The target is a flavin reductase-like domain-containing protein from Actinomycetaceae, and the sequence used here may be just one of its domains. The site is a largely helical surface with a nonpolar middle and acidic residues around its edge.

Target sequence: MEFTSIPTDKWEWHPSPLPSQITLVTSRGADGALDLAPKSCLAVMAFDPLTVGFACNRGHTTYQNIVRTGEFVVNVLPEGLAPLAWAIIAFQGQERIDASGLTFLESKRVAVPRIAECTAHLECEFDDAVAFESGEAFVYGRVLAADILSEAVGAGERGYRLLDPCFYLDGGWAGMGAAKRPEA

Starting binder: GFTEEKANRIMERFMKVFEARMYRMLEDALENPDDGETPEEIVERQKKKFEKNKKKFDKYFEAFFKYFKKKQ

The predicted pose of the binder on its target:
């Protein structure tokens, strides 16, 4: 097996070895205005309490809303909606909400709505952010409530196909393959 | 669960909002031209923006509908 060096001063390599989960993050402005943003790089940071984070540009409305209001929802993006997620990036604010055609549902623990067309929802309380000189931050929060598409519960491997998470890769997206678990 | 009918409605809503935005951008550009820019140059510039974005969105919605066909 032979290997090729990859530049590290700006990550633009294809094929990328670093897929990361895409979600739709909802938040509200201090005035109550709803914001919707596709975000990549969702990660679990801790398990008790469940804590999740994602990469966000500090100049984006999403970041400002979360820092100011302390609340957000992570909506798990099914692969079938990835093309819509890419399309709506062309808009901002209320135009993006209108262009999305998505359905917003009241949450249990936060004032930020969930997206009905997403397959799982994490209602989060902002904890903190780690800022980088590039202007990015890793934003994280504690999960106060979570739900999942009911059909996926107890469905074994089919449940993962029903959740249908998708991953950022090389300026596009990839779906999840067959889910496998170790035996003993 | 998406129906093909819901997917069509989402695409139609999206394109309506896109067209409305492009119209407003044209109006704004005509009211606030770049230095030395003629109205004809403004219209041509905005036409190119519209065509570029529409081509991109058409590709996204092609992928959108192909996904639903694969689930058949």
């Amino acid at each position: 097996m032979e290997f090729t060096s990859i530049p590290t001063d700006k990550w633009e390599w294809h094929p990328s070895p670093l897929p990361s989960q895409i979600t739709l993050v909802t938040s509200r402005g201090a005035d109550g205005a709803l914001d919707l943003a596709p975000k990549s790089c969702l990660a679990v940071m801790a398990f008790d309490p469940l804590t999740v984070g994602f990469a966000c540009n500090r100049g984006h409305t999403t970041y400002q809303n979360i820092v100011r209001t302390g609340e957000f929802v992570v909506n798990v993006l099914p692969e079938g909606l990835a093309p819509l997620a890419w399309a709506i990036i062309a808009f901002q604010g209320q135009e993006r909400i209108d262009a999305s055609g998505l359905t917003f549902l009241e949450s249990k623990r936060v004032a930020v709505p969930r997206i009905a067309e997403c397959t799982a929802h994490l209602e989060c309380e902002f904890d903190d952010a780690v800022a980088f000189e590039s202007g990015e931050a890793f934003v994280y929060g504690r999960v106060l409530a979570a739900d999942i598409l009911s059909e996926a519960v107890g469905a074994g491997e089919r449940g993962y196909r029903l959740l249908d998470p998708c991953f950022y890769l090389d300026g596009g997206w990839a779906g999840m393959g067959a889910a496998k678990r170790p035996e003993a | 669960g998406f129906t093909e009918e819901k997917a069509n409605r989402i695409m139609e809503r999206f394109m309506k909002v896109f067209e409305a935005r492009m119209y407003r951008m044209l109006e704004d550009a005509l009211e606030n031209p770049d230095d030395g820019e003629t109205p004809e140059e403004i219209v041509e510039r905005q036409k190119k923006k519209f065509e570029k974005n529409k081509k991109k969105f058409d590709k996204y919605f092609e992928a959108f509908f192909k996904y639903f066909k694969k689930k058949q």

The binder has 72 residues, so every higher residue number below belongs to the target. All structures and changes in binding are computed, not measured.

At the start, the binder lays two helices across the site. The first sets Phe14 against the target's Ala87, Ile88, Phe91 and Ala99, and pairs Arg21 and Arg24 with Glu95. The second presents Phe57, Tyr60, Phe64 and Tyr67 to the target stretch from Glu79 to Ala90. Each design is made from and compared with the parent, meaning the best binder so far.

Taken together, Phe2Arg and Val17Lys are predicted to make the binder hold the target far less tightly. In the parent, Phe2, in the opening loop, rests on Leu81 and Glu117, while Val17 in the first helix meets Phe91, Asp98 and Ala99. Both positions have acidic neighbours, but a new charge may not repay the loss of nonpolar packing. The design cannot be placed reliably on the target and is dropped.

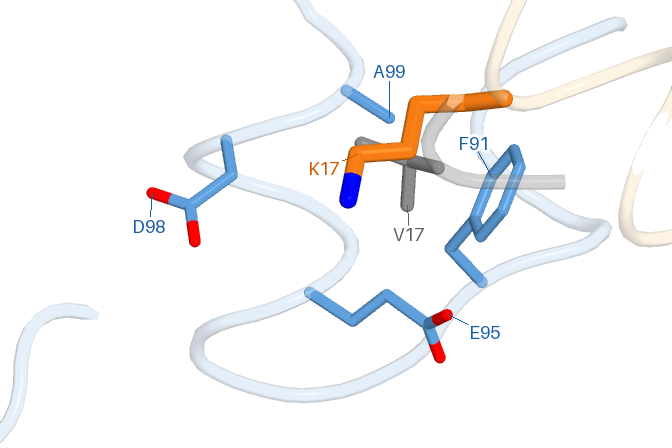
Val17Lys beside Phe91, Glu95, Asp98 and Ala99, with the old side chain gray, the new one orange and target residues blue. Dashes in these pictures mark polar contacts in a single prediction; some don't hold up in repeat predictions, and the text doesn't count them.

Combining Phe2Tyr, Ile10Ala and Arg13Lys seems to hurt predicted binding. The parent's first helix puts Ile10 on Leu84 and Arg13 on Asp98. Alanine could leave Leu84 poorly covered, but no dependable complex emerges, and the three swaps cannot be told apart.

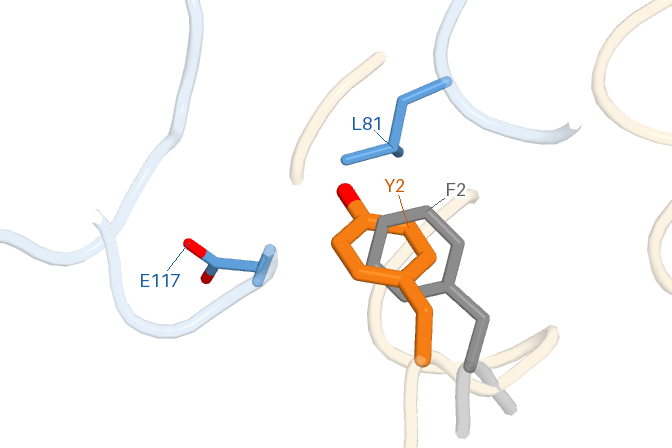
Phe2Tyr beside the target's Leu81 and Glu117.

The pair Tyr60His and Ala63Asp, in the second helix, is predicted to impair binding. Tyr60 ordinarily lies against Trp86 and Ala87, and Ala63 just grazes Pro83 and Trp173. Both swaps bring greater polarity to a nonpolar patch, where aspartate in particular would be costly to strip of water. This is an inference, since the binder's placement is uncertain.

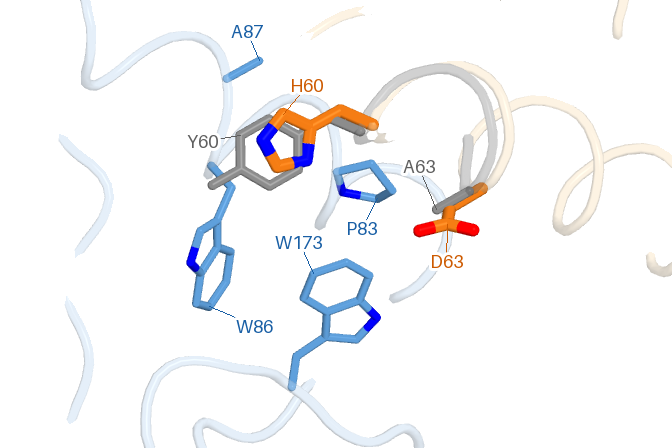
Tyr60His and Ala63Asp with the target's Pro83, Trp86, Ala87 and Trp173.

The design with Arg21Gln, Arg24Ile and Phe61Ile is likely a major setback for predicted binding. In the parent, Arg21 hydrogen-bonds to the backbone of Ala90, lies along Phe91 and joins Arg24 in forming salt bridges to Glu95. Phe61 only brushes Leu84. Removing both positive charges from beside Glu95 is a plausible reason why no convincing complex forms in the model.

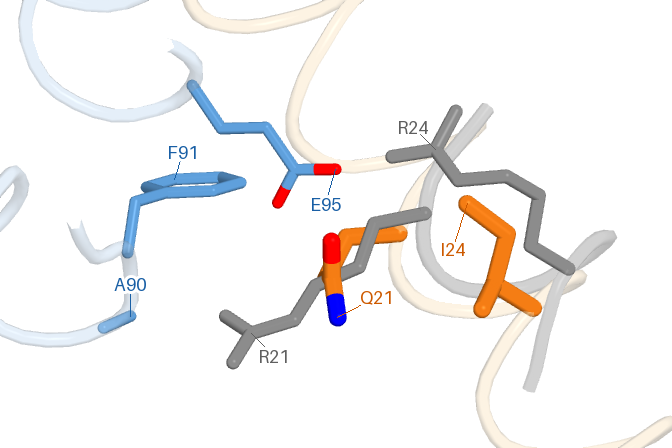
Arg21Gln and Arg24Ile near the target's Ala90, Phe91 and Glu95.

Set against the parent, the Lys6Asn, Phe57Leu and Phe64Tyr design is computed to bind far worse. It removes the charge that pairs with Glu117, shrinks the side chain over Ala87 and Ala90, and adds a hydroxyl to the ring against Leu81 and Pro83. Any of these could matter, and there is no trustworthy bound structure to decide among them.

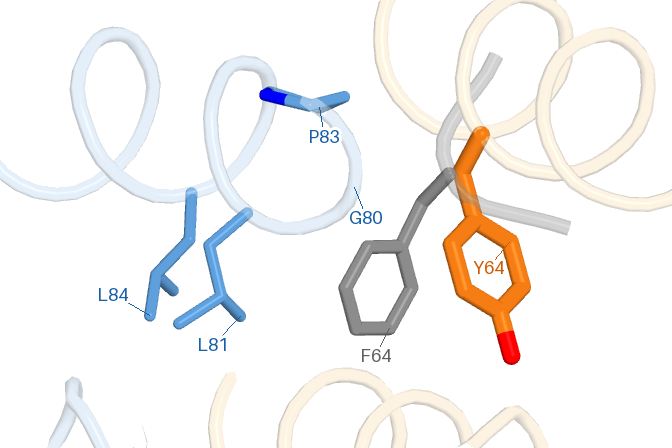
Phe64Tyr with the target's Gly80, Leu81, Pro83 and Leu84.

In the model, Phe14Leu with Arg24Ala renders the binder much less sticky toward the target. Leucine probably cannot cover the nonpolar centre as the broad phenyl ring does, and alanine cannot form a salt bridge to Glu95. The design finds no settled position, and the starting binder remains the parent.

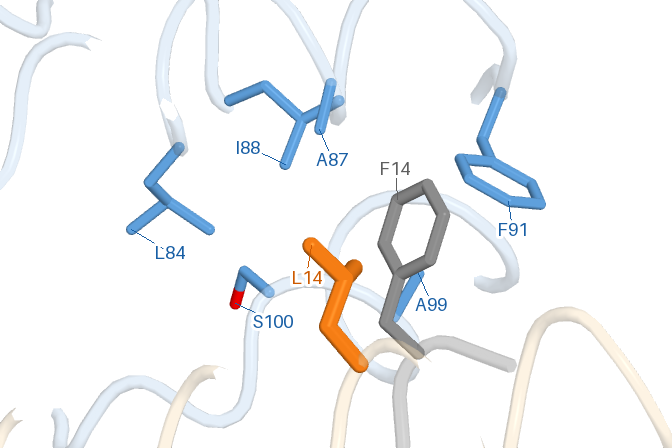
Phe14Leu among the target's Leu84, Ala87, Ile88, Phe91, Ala99 and Ser100.

The Phe2Trp and Phe64Met design is predicted to bind more tightly than the parent, and both swaps are carried forward. Trp2 keeps the contacts with Leu81 and Glu117, while Met64 stays on Pro83 but leaves Leu81. Elsewhere, Tyr60 gains Pro83, Phe61 settles onto Leu84 and Lys71 forms a salt bridge with Asp164, although Lys6 loses its bridge to Glu117. A flexible methionine may let the second helix seat more closely, but neither swap is tested alone.

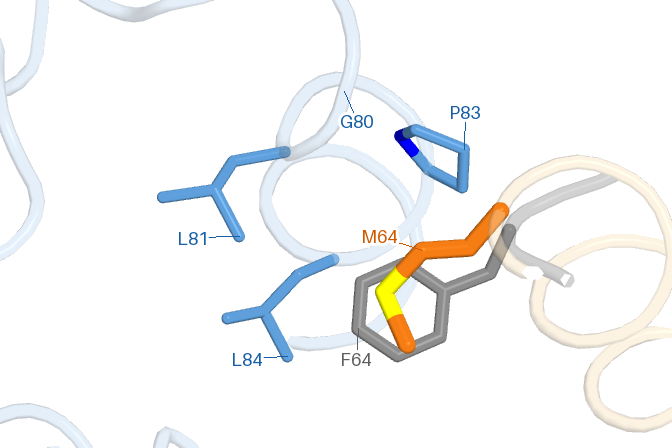
Phe64Met with the target's Gly80, Leu81, Pro83 and Leu84.

Phe61Lys with Lys71Arg is expected to leave the binder far less sticky. Arg71 preserves the salt bridge to Asp164. Lys61, however, makes no lasting contact where phenylalanine covered Leu84, and Phe57 slips off Ala90. Lost nonpolar packing along the second helix looks the likelier cause.

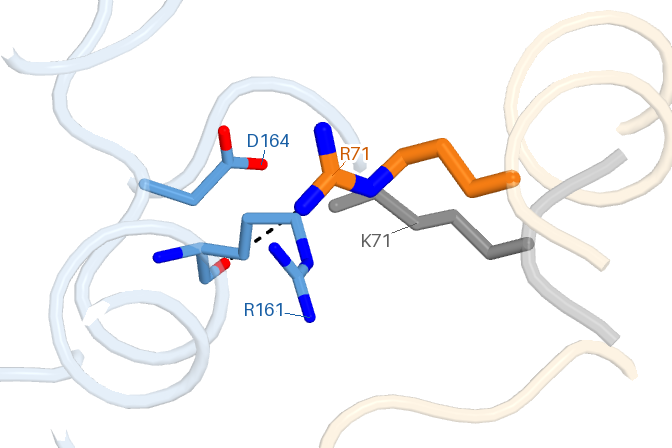
Lys71Arg near the target's Arg161 and Asp164.

Pairing Phe14Leu with Val17Ile seems to hurt modelled binding badly. The two positions are about a helical turn apart, with Phe14 on the nonpolar centre and Val17 on Asp98 and Ala99. An extra carbon at 17 apparently does not make up for the missing ring, and the bound arrangement becomes uncertain.

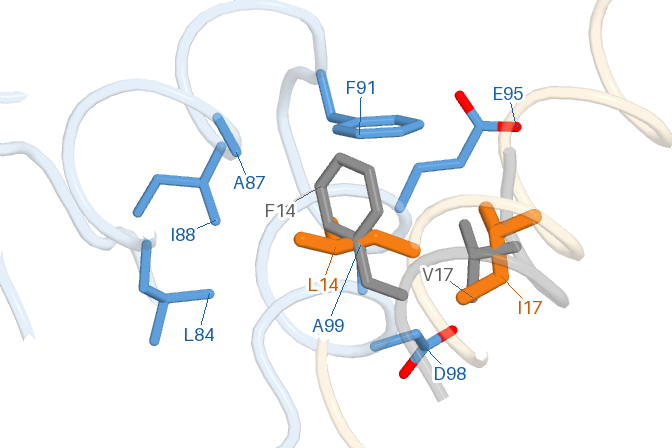
Phe14Leu and Val17Ile with the target's Leu84, Ala87, Ile88, Phe91, Glu95, Asp98 and Ala99.

Val17Ile with Tyr67Lys is predicted to impair binding. Ile17 touches Asp98 and Ala99 just as valine does, which hints that Phe14Leu is the larger problem in the previous design. Lys67 gives up tyrosine's packing on Glu79 and Gly80 and its hydrogen bond to Asp164, and finds no steady partner despite those acids. Among other shifts, Lys6 regains its bridge to Glu117, but this evidently does not compensate.

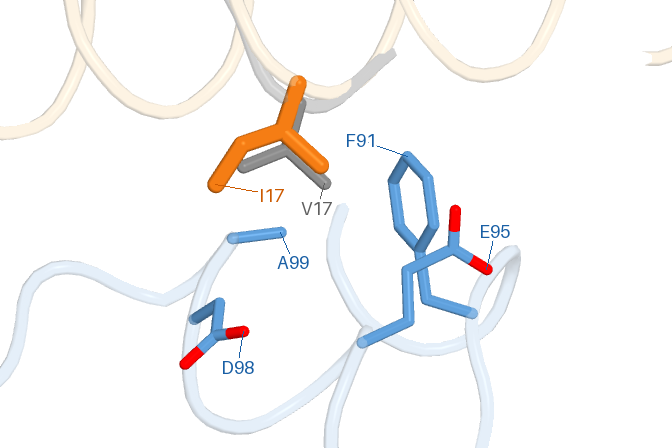
Val17Ile beside the target's Phe91, Glu95, Asp98 and Ala99.

Trp2Ile with Phe68Tyr is expected to be an improvement, and this design becomes the parent. Isoleucine reaches Leu81 and Glu117 as tryptophan does, so position 2 appears not to need a ring. Near the end of the second helix, Tyr68 rests on Gly80, whereas phenylalanine had no consistent contact. Glycine leaves its backbone exposed, which can suit a flat ring. The bridge from Lys6 to Glu117 also returns, and the gain could come from either swap.

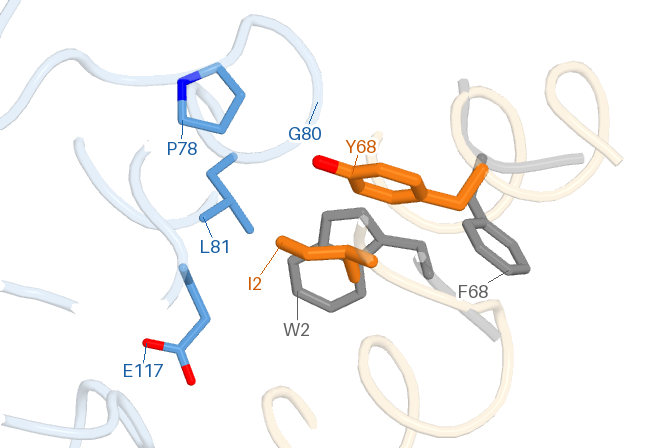
Trp2Ile and Phe68Tyr with the target's Pro78, Gly80, Leu81 and Glu117.

Compared with that parent, the Arg13Asn, Lys59Gly and Ala63Met design is predicted to bind better, and all three swaps are kept. Arg13, by now lying against Gly101, gives way to a short amide that hydrogen-bonds to the backbone of Asp98 and Ala99. Met63 stretches to Trp173, whereas alanine only skimmed Pro83, and methionine generally sits well on aromatic rings. Position 59 has no steady contact before or after. Either new interaction could explain the gain.

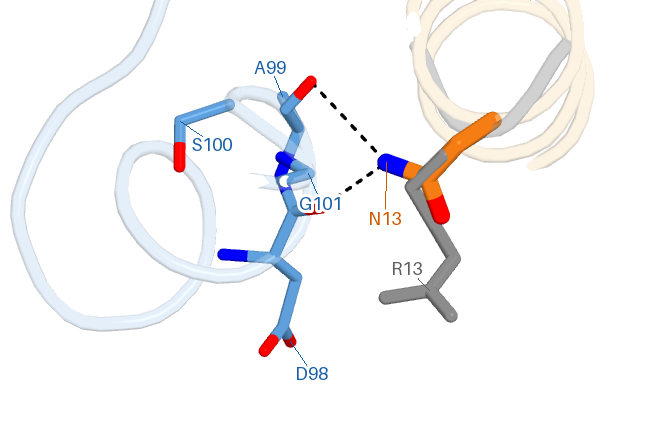
Arg13Asn beside the target's Asp98, Ala99, Ser100 and Gly101.

The Arg21Lys and Tyr60Leu design is expected to bind about as tightly as the parent, which stays in place. Lysine keeps the contact with Phe91 and the salt bridge to Glu95, though not the hydrogen bond to Ala90. Leucine covers Pro83, Trp86 and Ala87 as tyrosine does. Unless the swaps offset each other, neither that hydrogen bond nor the ring at 60 is essential.

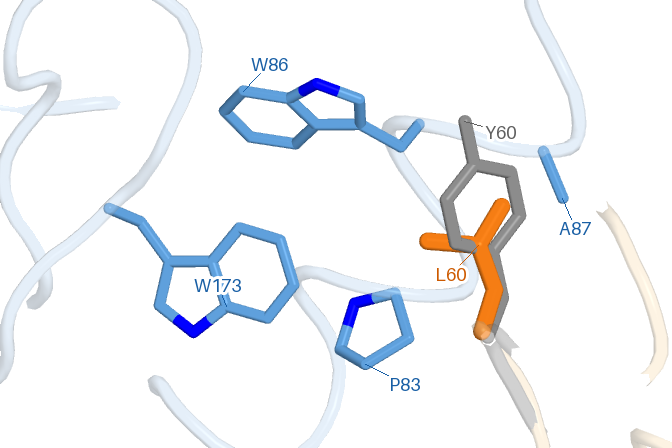
Tyr60Leu with the target's Pro83, Trp86, Ala87 and Trp173.

Arg9Glu with Arg21Ala renders the modelled binder far less sticky. Arg9, in the first helix, has no regular target partner, but alanine at 21 removes the side chain that engages Ala90, Phe91 and Glu95. That loss is the more obvious explanation, although added negative charge could also be unwelcome near an acidic site. No reliable placement is found.

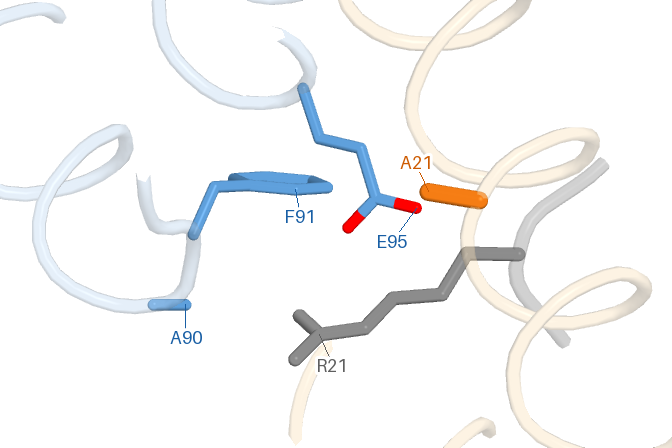
Arg21Ala near the target's Ala90, Phe91 and Glu95.

Phe14Leu with Val17Thr seems to hurt predicted affinity severely. Threonine keeps valine's branched shape but brings a hydroxyl to the position facing Asp98 and Ala99, and again the complex is poorly defined. Phe14Leu gives this result with three different partners, which points to the loss of the central ring without isolating it.

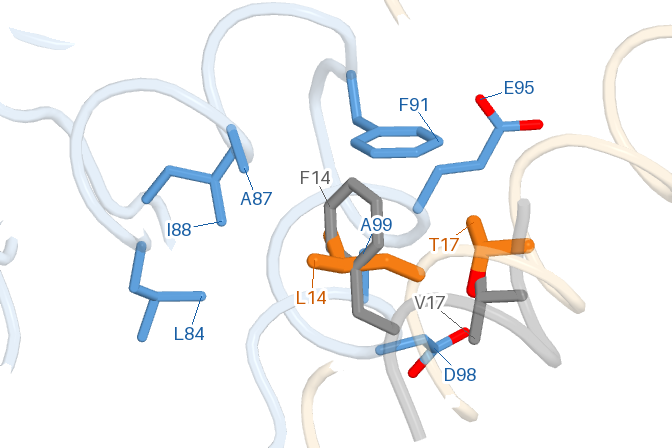
Phe14Leu and Val17Thr with the target's Leu84, Ala87, Ile88, Phe91, Glu95, Asp98 and Ala99.

Phe14Met with Tyr68Gln is computed to impair binding greatly. Methionine still reaches Ala87, Phe91 and Ala99 but misses Ile88, and Gln68 scarcely meets Gly80. Phe61 also loses Leu84 and Ala87, and Asn13 loses its bond to Ala99. Although Phe57 picks up Phe91, the two swaps appear to loosen the fit of both helices.

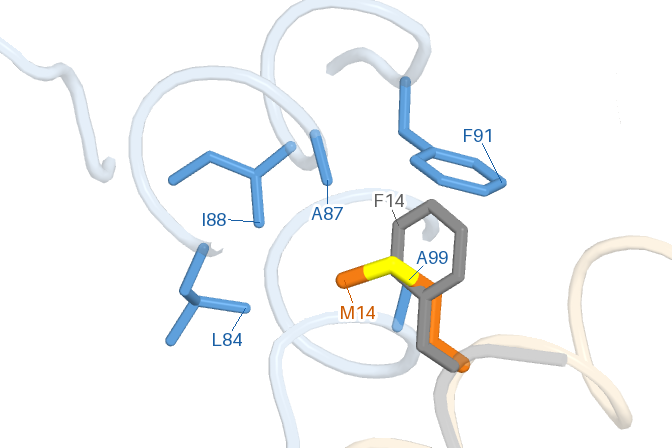
Phe14Met among the target's Leu84, Ala87, Ile88, Phe91 and Ala99.

Phe14Val with Tyr68Asn is likely a large setback for modelled binding. Valine packs only against Phe91, and Phe61 again comes away from Leu84 and Ala87. New hydrogen bonds join the backbones of Val14 and Ala99 and link Asn68 to the backbone of Gly80. Such bonds largely replace ones made with water, so they may return little for the packing given up.

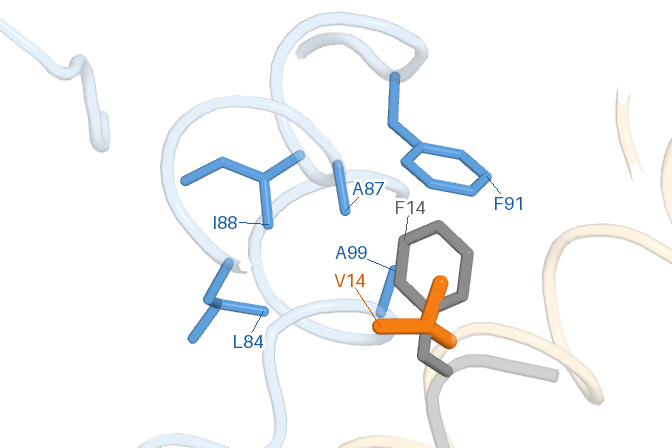
Phe14Val among the target's Leu84, Ala87, Ile88, Phe91 and Ala99.

Against the parent, the Phe57Leu and Tyr67Met design is judged far worse in predicted binding. Leu57 holds Ala87 but not Ala90. Met67 still lies on Glu79 and Gly80, yet has no hydroxyl to offer Asp164. Phe61 loses Ala87 as well, and new contacts from Lys6 to Thr103 and from Tyr68 to Leu81 seem not to make up the difference. Either swap could be responsible.

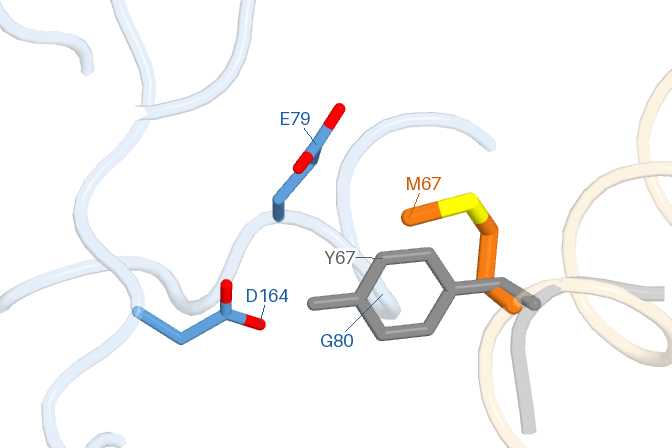
Tyr67Met beside the target's Glu79, Gly80 and Asp164.

The best design overall is thus the parent established by the twelfth design. It differs from the start by Phe2Ile, Arg13Asn, Lys59Gly, Ala63Met, Phe64Met and Phe68Tyr, and is predicted to bind far better, through a confidently modelled interface.

Final binder: GITEEKANRIMENFMKVFEARMYRMLEDALENPDDGETPEEIVERQKKKFEKNKKKFDGYFEMMFKYYKKKQ

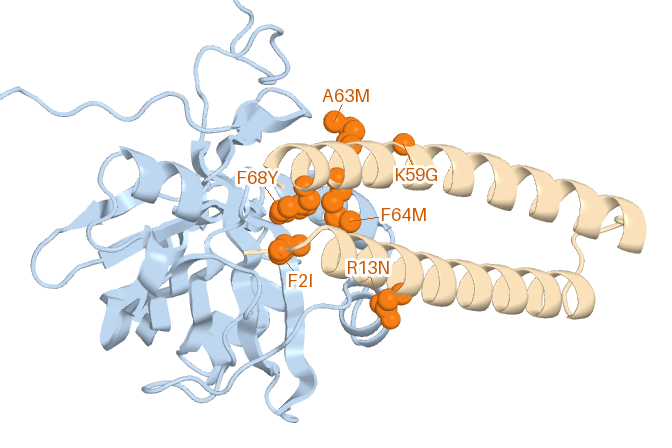
The final complex, with the target pale blue, the binder pale orange and the side chains that differ from the start as orange spheres.

The predictions favor a binder that covers the target's nonpolar centre fully. The clearest preference is for phenylalanine at binder position 14, against Ala87, Ile88, Phe91 and Ala99, supported by Ile10, Val17, Phe18, Phe57 and Phe61. Other nonpolar positions allow more freedom: isoleucine serves at 2, tyrosine or leucine at 60, and methionine at 63 and 64, facing Trp173 and Pro83 respectively.

Around that centre, they favor a long, positively charged side chain at 21, joined by Arg24, for the target's Glu95, along with Lys6 for Glu117 and Lys71 for Asp164. The best design also has Asn13 bonding to the target backbone and tyrosines at 67 and 68 over Gly80, with Tyr67 reaching Asp164.

Since the swaps always come in groups, each preference is an inference. With that caution, the predictions argue against trading the rings at 14, 57, 61 or 67 for nonaromatic side chains, removing the charge at 21, or putting charged residues at packing positions such as 2, 17, 61 and 63, even where an acidic target residue lies nearby.